Mutating a nanobody against a trafficking protein domain

The starting design is a nanobody of 113 residues that sits against surface loops of its target, a trafficking protein particle complex subunit 11 C-terminal domain-containing protein from Tetrapoda. All structures and binding effects here come from computation, with none measured in a laboratory.

Target: MVESIPLHIKADLPSFGRVRESLPVKYHLQNKTGLVQDIEIAVEPSDAFMFSGLKQIRLQILPGTEQEMLYNFYPLMAGYQPLPSLNINLLRFPNYTSHMLKRFLPTHIFVKPQGRRVDEDSIEAA

Starting nanobody: DVQLVESGGGLVQPGGSLRLSCAASESLSNFPLMAWYRQGPGEQRELVAVINLEGYTKYADSVKGRFTISRDNAKNMVYLLMSNLRPEDTAVYYCNRLDRGPWGQGTQVTVSS

Predicted starting complex, target first:
């Protein structure tokens, strides 16, 4: 008999960030069980990033389905920086730790310095 | 373009308090991230505090425990409550979006005995 992890999570994100430019991170949460999953998610702080969105949310994911969750992170410091992470609590499976659920997620990203303000003749208005 | 007008600065003694205000010309619900910056004499502008639309805040280490950022979306106001002020807090304070944008005139805070 083999049991699989009840929630599979992965992240789609750019290969690098830039100071004070939006870094979109899309999380894909897949319920691998035949039960509705009731999930609490909290954003764990990183000194290197601010974010838009709720610090804590609660989701229900239908059996065998996938749900997307988008955060925009805003890097505050250049360099190789720890990403904000998710603290994930499976209310129906309290014995699974957040660490076990996050093992395939990236933990760090390189952040380039703030770009020079582009001149007036060709560039997207801020 | 949004206009952001800072006010509430002044001369205060060390240990004193001030509340800075930032009035926005349009709804703050359009700005997920609002921030206070400061620039001291001969220094680069530095981030002091940031607040997201949902009320989560972050602070520079130099002001943690002394400053509080808040926002009132109904009044289109952002505030910075500064307590236990020190001479090192002397600066022009600016309200801005966390993203790239034009700077206002700022409001001068001077902490001196």
């Amino acid at each position: 008999m083999v049991e699989s992890i009840p929630l599979h999570i992965k992240a789609d994100l750019p290969s690098f960030g830039r100071v004070r430019e939006s870094l979109p991170v899309k999380y894909h949460l897949q319920n691998k069980t035949g039960l509705v999953q009731d999930i609490e998610i909290a954003v764990e702080p990183s000194d290197a990033f601010m974010f838009s969105g709720l610090k804590q949310i609660r989701l229900q994911i239908l059996p065998g389905t996938e749900q997307e969750m988008l955060y925009n992170f805003y890097p505050l410091m250049a360099g190789y920086q720890p990403l904000p992470s998710l603290n994930i609590n499976l209310l129906r499976f309290p014995n699974y730790t957040s660490h076990m659920l996050k093992r395939f997620l990236p933990t760090h990203i390189f952040v380039k310095p703030q770009g020079r303000r582009v001149d007036e003749d060709s560039i997207e208005a801020a | 373009d949004v206009q952001l007008v800072e006010s509430g600065g002044g001369l205060v003694q060390p240990g004193g308090s001030l509340r800075l205000s930032c009035a926005a010309s349009e709804s703050l619900s359009n700005f997920p991230l609002m921030a206070w910056y400061r620039q001291g004499p001969g220094e680069q502008r530095e981030l002091v505090a940031v607040i997201n639309l949902e009320g989560y805040t972050k602070y520079a280490d130099s002001v943690k425990g002394r400053f509080t950022i808040s926002r009132d979306n109904a009044k289109n106001m952002v505030y910075l409550l500064m307590s236990n002020l020190r001479p090192e807090d002397t600066a022009v304070y600016y309200c801005n979006r966390l993203d790239r944008g034009p700077w206002g005139q700022g409001t001068q805070v001077t902490v001196s005995s």

Numbering runs sequentially along each chain, without an antibody scheme, and mutations are always in the nanobody. Its Leu33, Val50, Asn52, Tyr56, Lys58 and Leu98 gather around target Met50, while its framework Tyr37 hydrogen-bonds to target Arg20. This is the first working design, and each mutant is built on and compared with the working design of the moment.

What do P32S and Y56L do? In CDR1, Pro32 grazes target Ser52, and in CDR2, Tyr56 lies against target Met50, Phe51 and Lys55. Predicted binding is weaker. The mutant cannot be placed reliably, though losing proline's rigidity or tyrosine's broad contact could be responsible.

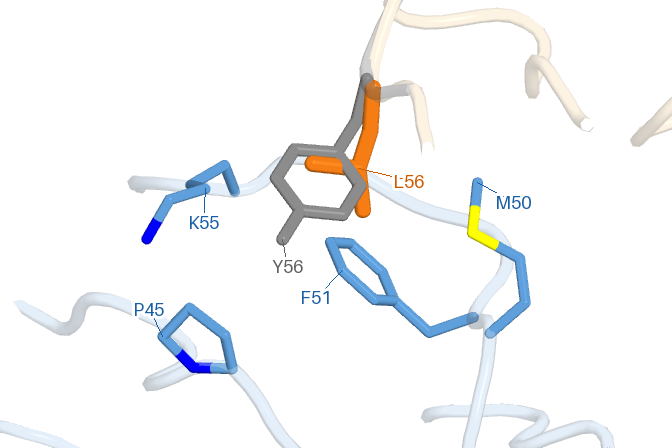
Y56L overlaid on the earlier pose near Met50, Phe51 and Lys55, with the old side chain gray, the new one orange and target residues blue. Here and below, any dashes link polar atoms that lie close in one sampled model; the text counts only contacts that most of the models share.

How about K58P with G101A? Lys58 in CDR2 forms a salt bridge with target Asp47 and a hydrogen bond to the Ser46 backbone; Gly101 in CDR3 has no lasting contact. The mutant scores below the working design, and its pose is uncertain. Proline can supply neither lysine interaction, a likely cost.

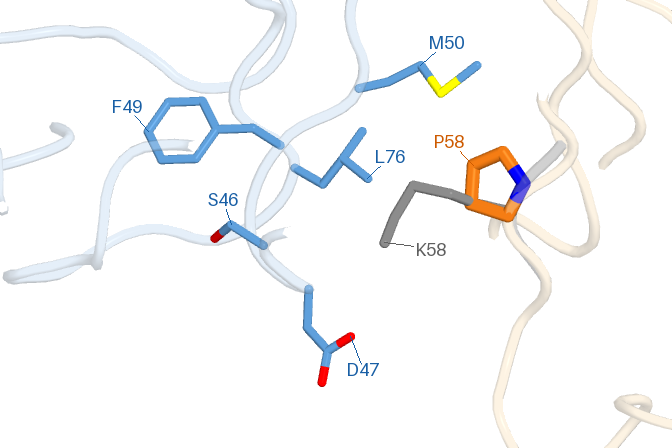
K58P overlaid on the earlier pose near target Ser46, Asp47 and Phe49.

What comes of I51T and G101S? Ile51 only brushes target Met50, and Gly101 makes no steady contact. This pair is predicted to bind worse. No dependable pose emerges, and such sparse contacts do not explain the loss.

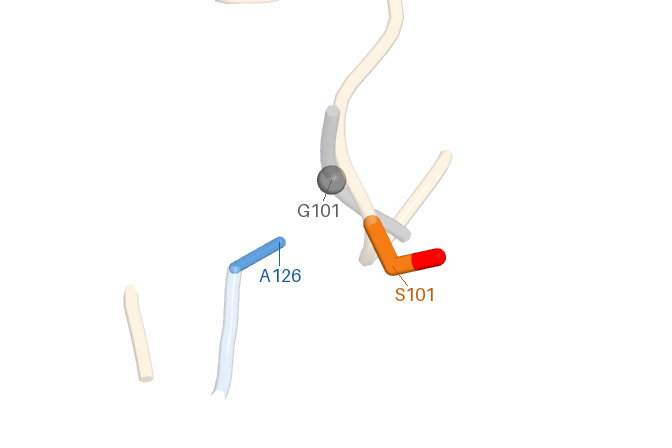
G101S overlaid on the earlier pose near target Ala126.

What if K58P is paired with E54T? Lys58 pairs with target Asp47, while Glu54 in CDR2 touches target Leu54 and hydrogen-bonds to the Gly53 backbone. The result is inferior by the score, with no reliable placement. Both shorter side chains may fall out of reach of polar partners.

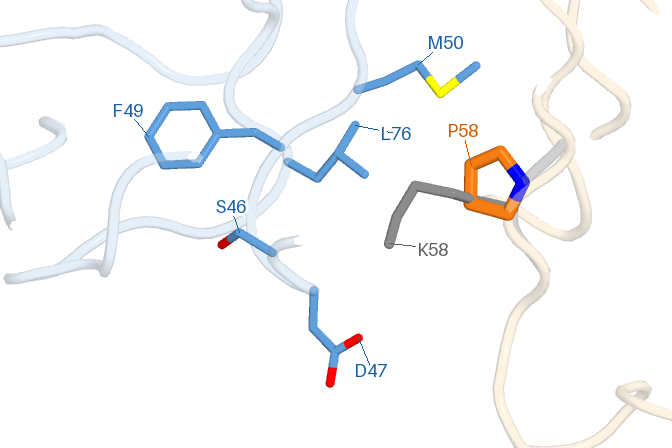
K58P overlaid on the earlier pose beside target Ser46, Asp47 and Met50.

How do K58R and L98F fare? Lys58 binds target Ser46 and Asp47, and Leu98 in CDR3 rests against target Met50 and Leu76. Predicted binding is stronger, and this becomes the working design. Arg58 keeps the salt bridge and hydrogen bond. Phe98 meets target Arg20, Tyr74 and Leu76, and its backbone hydrogen-bonds to Arg20. The ring probably covers more surface, but either mutation could account for the gain.

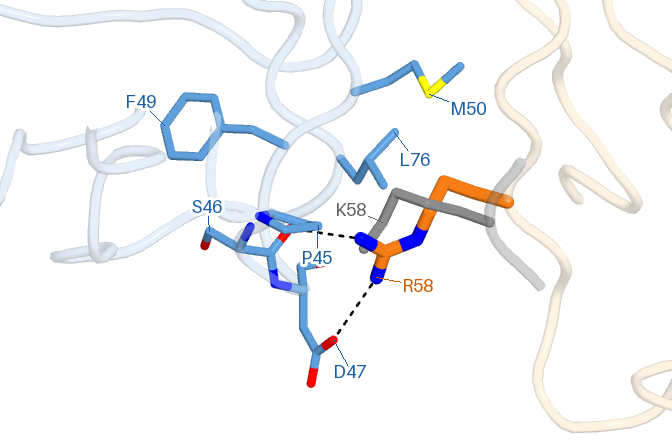
K58R beside target Ser46, Asp47 and Met50.

What happens with L33T and R58L? Leu33 in CDR1 contacts target Met50 and Tyr74, and Arg58 pairs with target Asp47. The mutant scores far below the working design and has no trustworthy pose. It plausibly mismatches both sites, bringing a hydroxyl to a hydrophobic patch and a hydrocarbon to an acid.

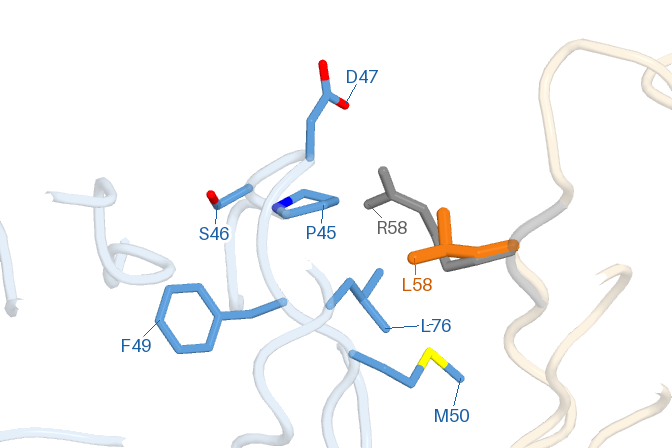
R58L overlaid on the earlier pose near target Ser46, Asp47 and Phe49.

And I51M with R100Y? Ile51 skims target Met50, and Arg100 in CDR3 lightly touches target Arg20 and Glu120. Binding is predicted to be weaker. The placement is unresolved, and these marginal contacts offer no clear reason.

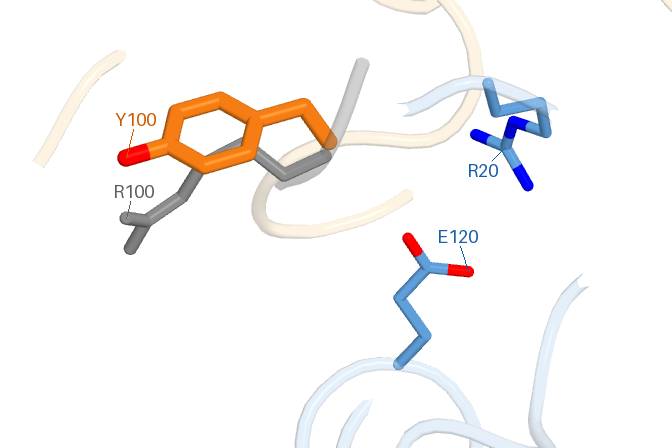
R100Y overlaid on the earlier pose near target Arg20 and Glu120.

What is the effect of P32N and G101R? Pro32 grazes target Ser52 and Tyr74, and Gly101 just reaches target Glu120. The mutant is predicted to bind much worse, without a reliable pose. Proline and glycine have unusual backbone preferences, so altered loop shapes may be the cause.

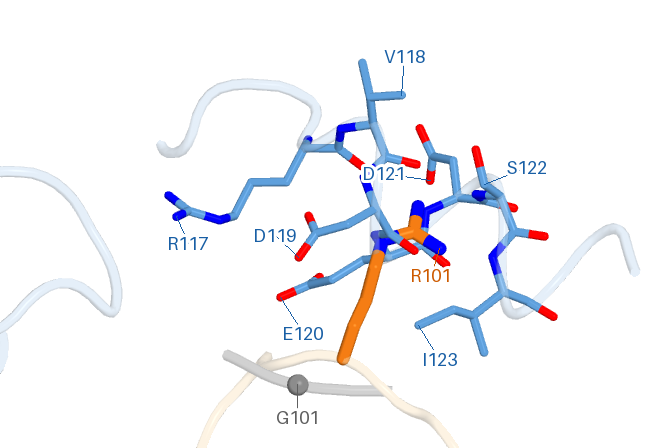
G101R overlaid on the earlier pose near target Arg117, Asp119 and Glu120.

Where do Y56W and P102K lead? Tyr56 now lies against target Pro45, Met50, Phe51 and Lys55, while Pro102 has no regular partner. The mutant scores below the working design. Trp56 retains those neighbours except Met50, and Lys102 only brushes target Asp119. The larger ring apparently adds no useful contact.

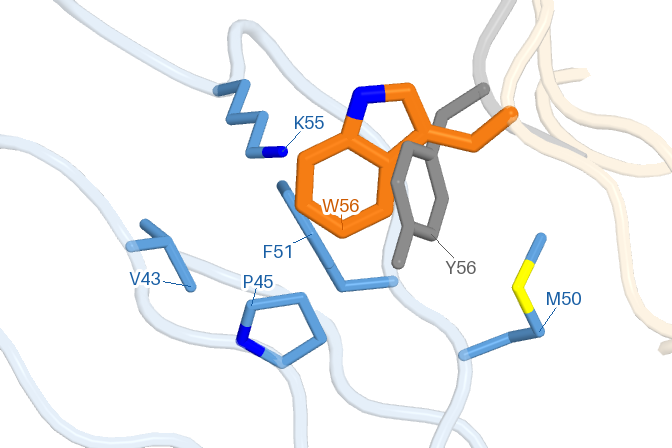
Y56W beside target Pro45, Phe51 and Lys55.

What about Y56D with N96Y? Tyr56 covers the patch beside target Lys55, and Asn96 in CDR3 hardly reaches target Arg20. This mutant is superior by the score and is carried forward. Asp56 trades the ring's packing for a salt bridge with Lys55, and Tyr96 settles against Arg20. Nanobody Leu47 gains contact with target Leu76, and Glu54 hydrogen-bonds to target Ser52, although Phe98 loses its backbone bond. Charge pairing and an aromatic ring beside arginine may both help.

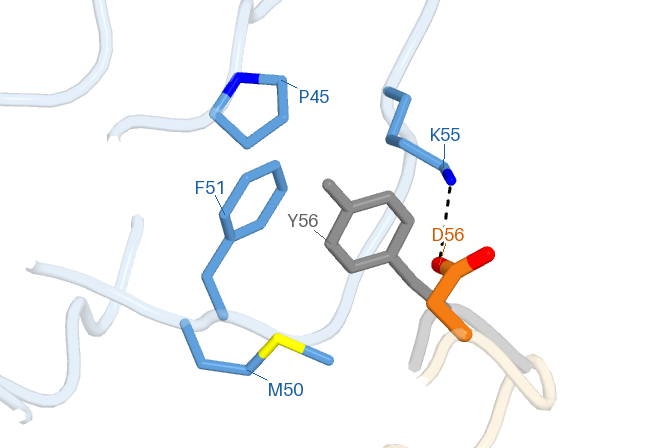
Y56D beside target Pro45, Met50, Phe51 and Lys55.

How do L33V, I51F and R100Q work together? Leu33 touches target Met50, Phe51 and Tyr74, whereas Ile51 and Arg100 now lack steady contacts. The trio is predicted to bind better and becomes the working design. Val33 keeps the same partners, nanobody Phe51 grazes target Met50, and Gln100 grazes target Arg117. Nanobody Pro32 closes on target Tyr74 as Asp99 leaves it, and Tyr96 gains a hydrogen bond to target Gln114. Subtle reseating or less repulsion near Arg117 could explain this, but no mutation is isolated.

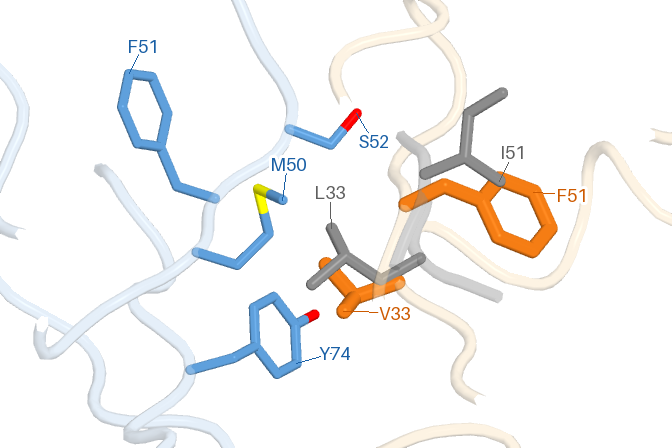
L33V and I51F near target Met50, Phe51 and Tyr74.

What follows from L53N, Y96I and D99N? Leu53 brushes target Ser52, and Tyr96 engages target Arg20 and Gln114. Asp99 in CDR3 touches target Glu21 and hydrogen-bonds to the backbones of Arg20 and Ser22. Predicted binding is far weaker. Asn53 still brushes Ser52 and Ile96 still meets Arg20, but the Gln114 bond disappears, Asn99 shifts to target Tyr74, and Tyr37 loses its bond to Arg20. This polar network seems to unravel.

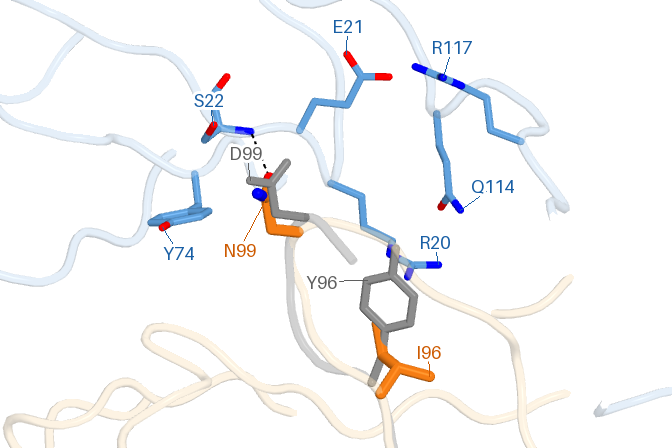
D99N and Y96I near target Arg20, Glu21, Ser22 and Gln114.

How does the design take P32R, F51Y and E54D? Pro32 rests on target Tyr74, nanobody Phe51 skims target Met50, and Glu54 hydrogen-bonds to target Ser52 and the Gly53 backbone. The mutant is far inferior by the score, and its pose is uncertain. Arginine may disturb CDR1, and aspartate may be too short for glutamate's bonds.

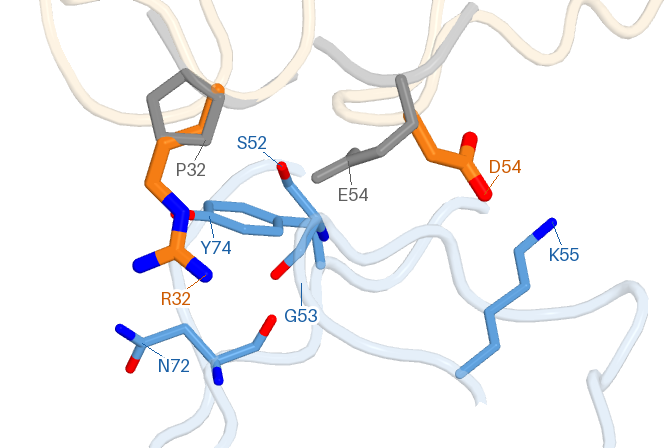
E54D and P32R overlaid on the earlier pose near target Ser52, Gly53 and Tyr74.

What do V50D, N52I and D99E bring? In CDR2, Val50 contacts target Met50 and Leu76, and Asn52 hydrogen-bonds to the target's Phe51 backbone. Asp99 holds target Arg20 through Ser22. The mutant scores far below the working design and cannot be positioned reliably. Likely costs include a charge among hydrophobic groups and the loss of asparagine's bonding amide.

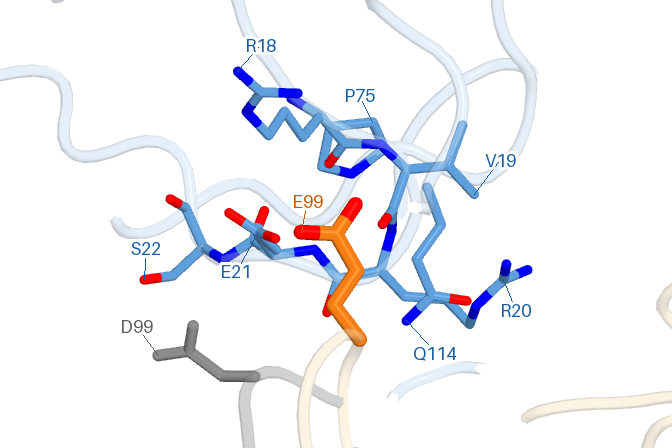
D99E overlaid on the earlier pose near target Arg20, Glu21 and Ser22.

What if the mutations are P32K, R58I and P102V? Pro32 touches target Tyr74, Arg58 now hydrogen-bonds to the backbones of target Ser46, Asp47 and Phe49, and Pro102 has no stable contact. Predicted binding is much weaker, with no dependable pose. Isoleucine's side chain cannot donate hydrogen bonds, and removing the prolines may loosen the loops.

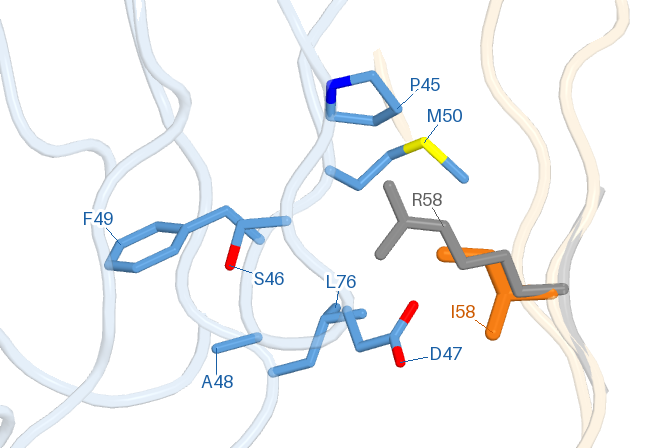
R58I overlaid on the earlier pose near target Ser46, Asp47 and Phe49.

How do R58S, Y96W and F98P compare? Arg58 grips the target loop around Asp47, Tyr96 engages target Arg20 and Gln114, and Phe98 lies against target Arg20, Tyr74 and Leu76. The mutant is predicted to bind far worse, and its placement is doubtful. Serine lacks arginine's reach, tryptophan lacks tyrosine's hydroxyl, and proline covers little surface; any of these could matter.

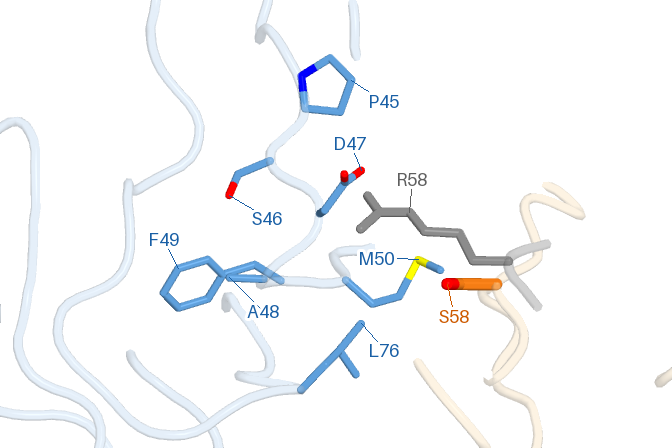
R58S near target Ser46, Asp47 and Phe49.

What results from V33D, E54L and F98I? Val33 meets target Met50, Phe51 and Tyr74, Glu54 bonds to target Ser52 and Gly53, and Phe98 spans target Arg20, Tyr74 and Leu76. By the score, this mutant is greatly inferior. No reliable pose is found, perhaps because a charge enters the hydrophobic patch while a hydrogen-bonding group and a ring are lost.

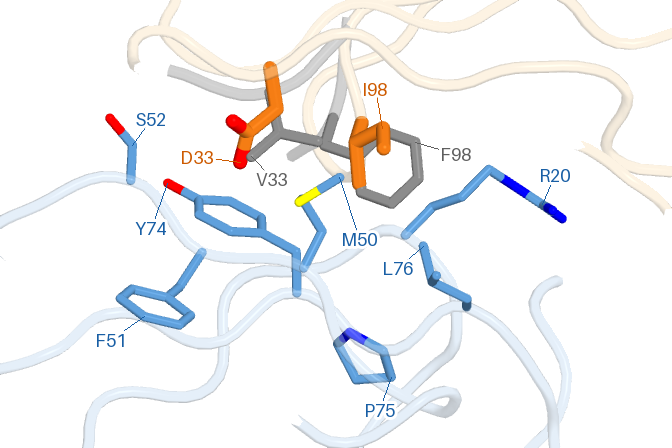
V33D and F98I overlaid on the earlier pose near target Arg20, Met50, Tyr74 and Leu76.

What about E54D and D99N as a pair? Glu54 bonds to target Ser52 and Gly53, and Asp99 to target Arg20 and Ser22. Predicted binding is far weaker, and the pose is unresolved. Although both swaps are conservative, the result suggests that exact length at 54 or charge at 99 matters.

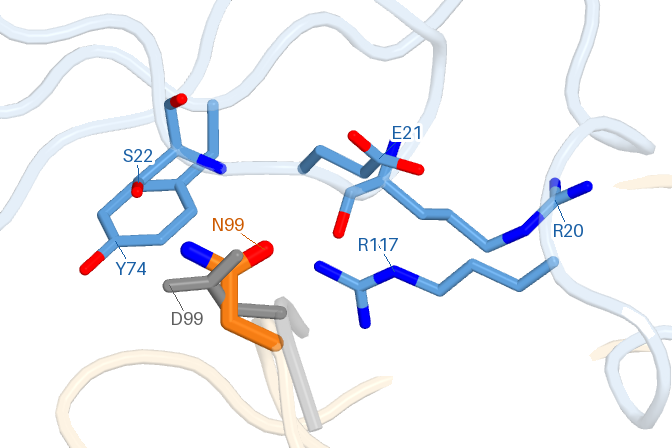
D99N overlaid on the earlier pose near target Arg20, Glu21 and Ser22.

What do F51D and Y96T change? Nanobody Phe51 grazes target Met50, and Tyr96 contacts target Arg20 and Gln114. The mutant scores far below the working design. Asp51 still grazes Met50, and Thr96 and the backbones of nanobody Arg97 and Phe98 hydrogen-bond to Arg20. However, the Gln114 bond is gone and Tyr37 lets go of Arg20. The new bonds apparently cannot replace the aromatic contacts, and Asp51 may also unsettle the nanobody's fold.

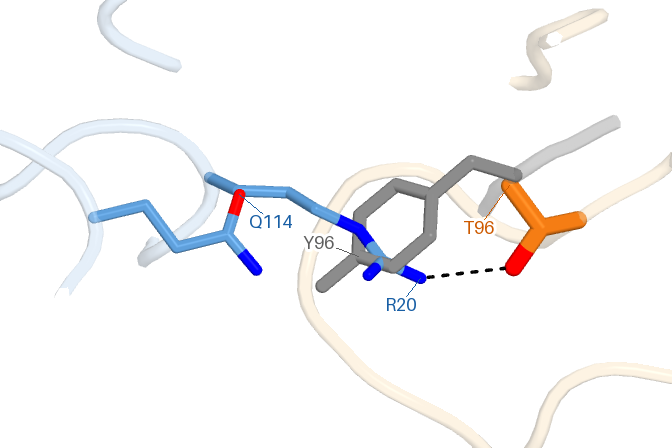
Y96T beside target Arg20 and Gln114.

The best design overall carries L33V, I51F, Y56D, K58R, N96Y, L98F and R100Q. It scores far above the start, with moderate confidence in its modelled interface.

Final nanobody: DVQLVESGGGLVQPGGSLRLSCAASESLSNFPVMAWYRQGPGEQRELVAVFNLEGDTRYADSVKGRFTISRDNAKNMVYLLMSNLRPEDTAVYYCYRFDQGPWGQGTQVTVSS

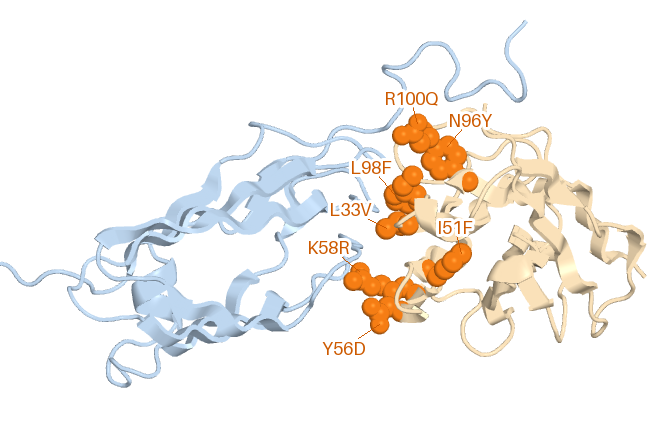
The final complex, with the target pale blue, the nanobody pale orange and side chains that differ from the start as orange spheres.

Because mutations always come in groups, individual preferences remain inferences. The predictions favor hydrophobic side chains over target Met50, Tyr74 and Leu76, supplied by nanobody Val33, Val50 and Phe98, with Pro32 at the edge. Around target Arg20 they favor aromatic rings, as in Tyr37, Tyr96, Phe98 and Trp103, with Tyr96 also bonding to target Gln114.

At the polar sites, the predictions favor a long, positive hydrogen-bond donor at nanobody position 58 for the target's Ser46 to Phe49 loop, and aspartate at 56 opposite target Lys55. They also favor keeping Asn52 and Glu54 along target Phe51 to Gly53, and Asp99 along target Arg20 to Ser22. They disfavor mutants that put polar groups at 33 or 50, replace Pro32 or Gly101, shorten 54 or 58, alter Asp99, or remove the rings at 96 and 98.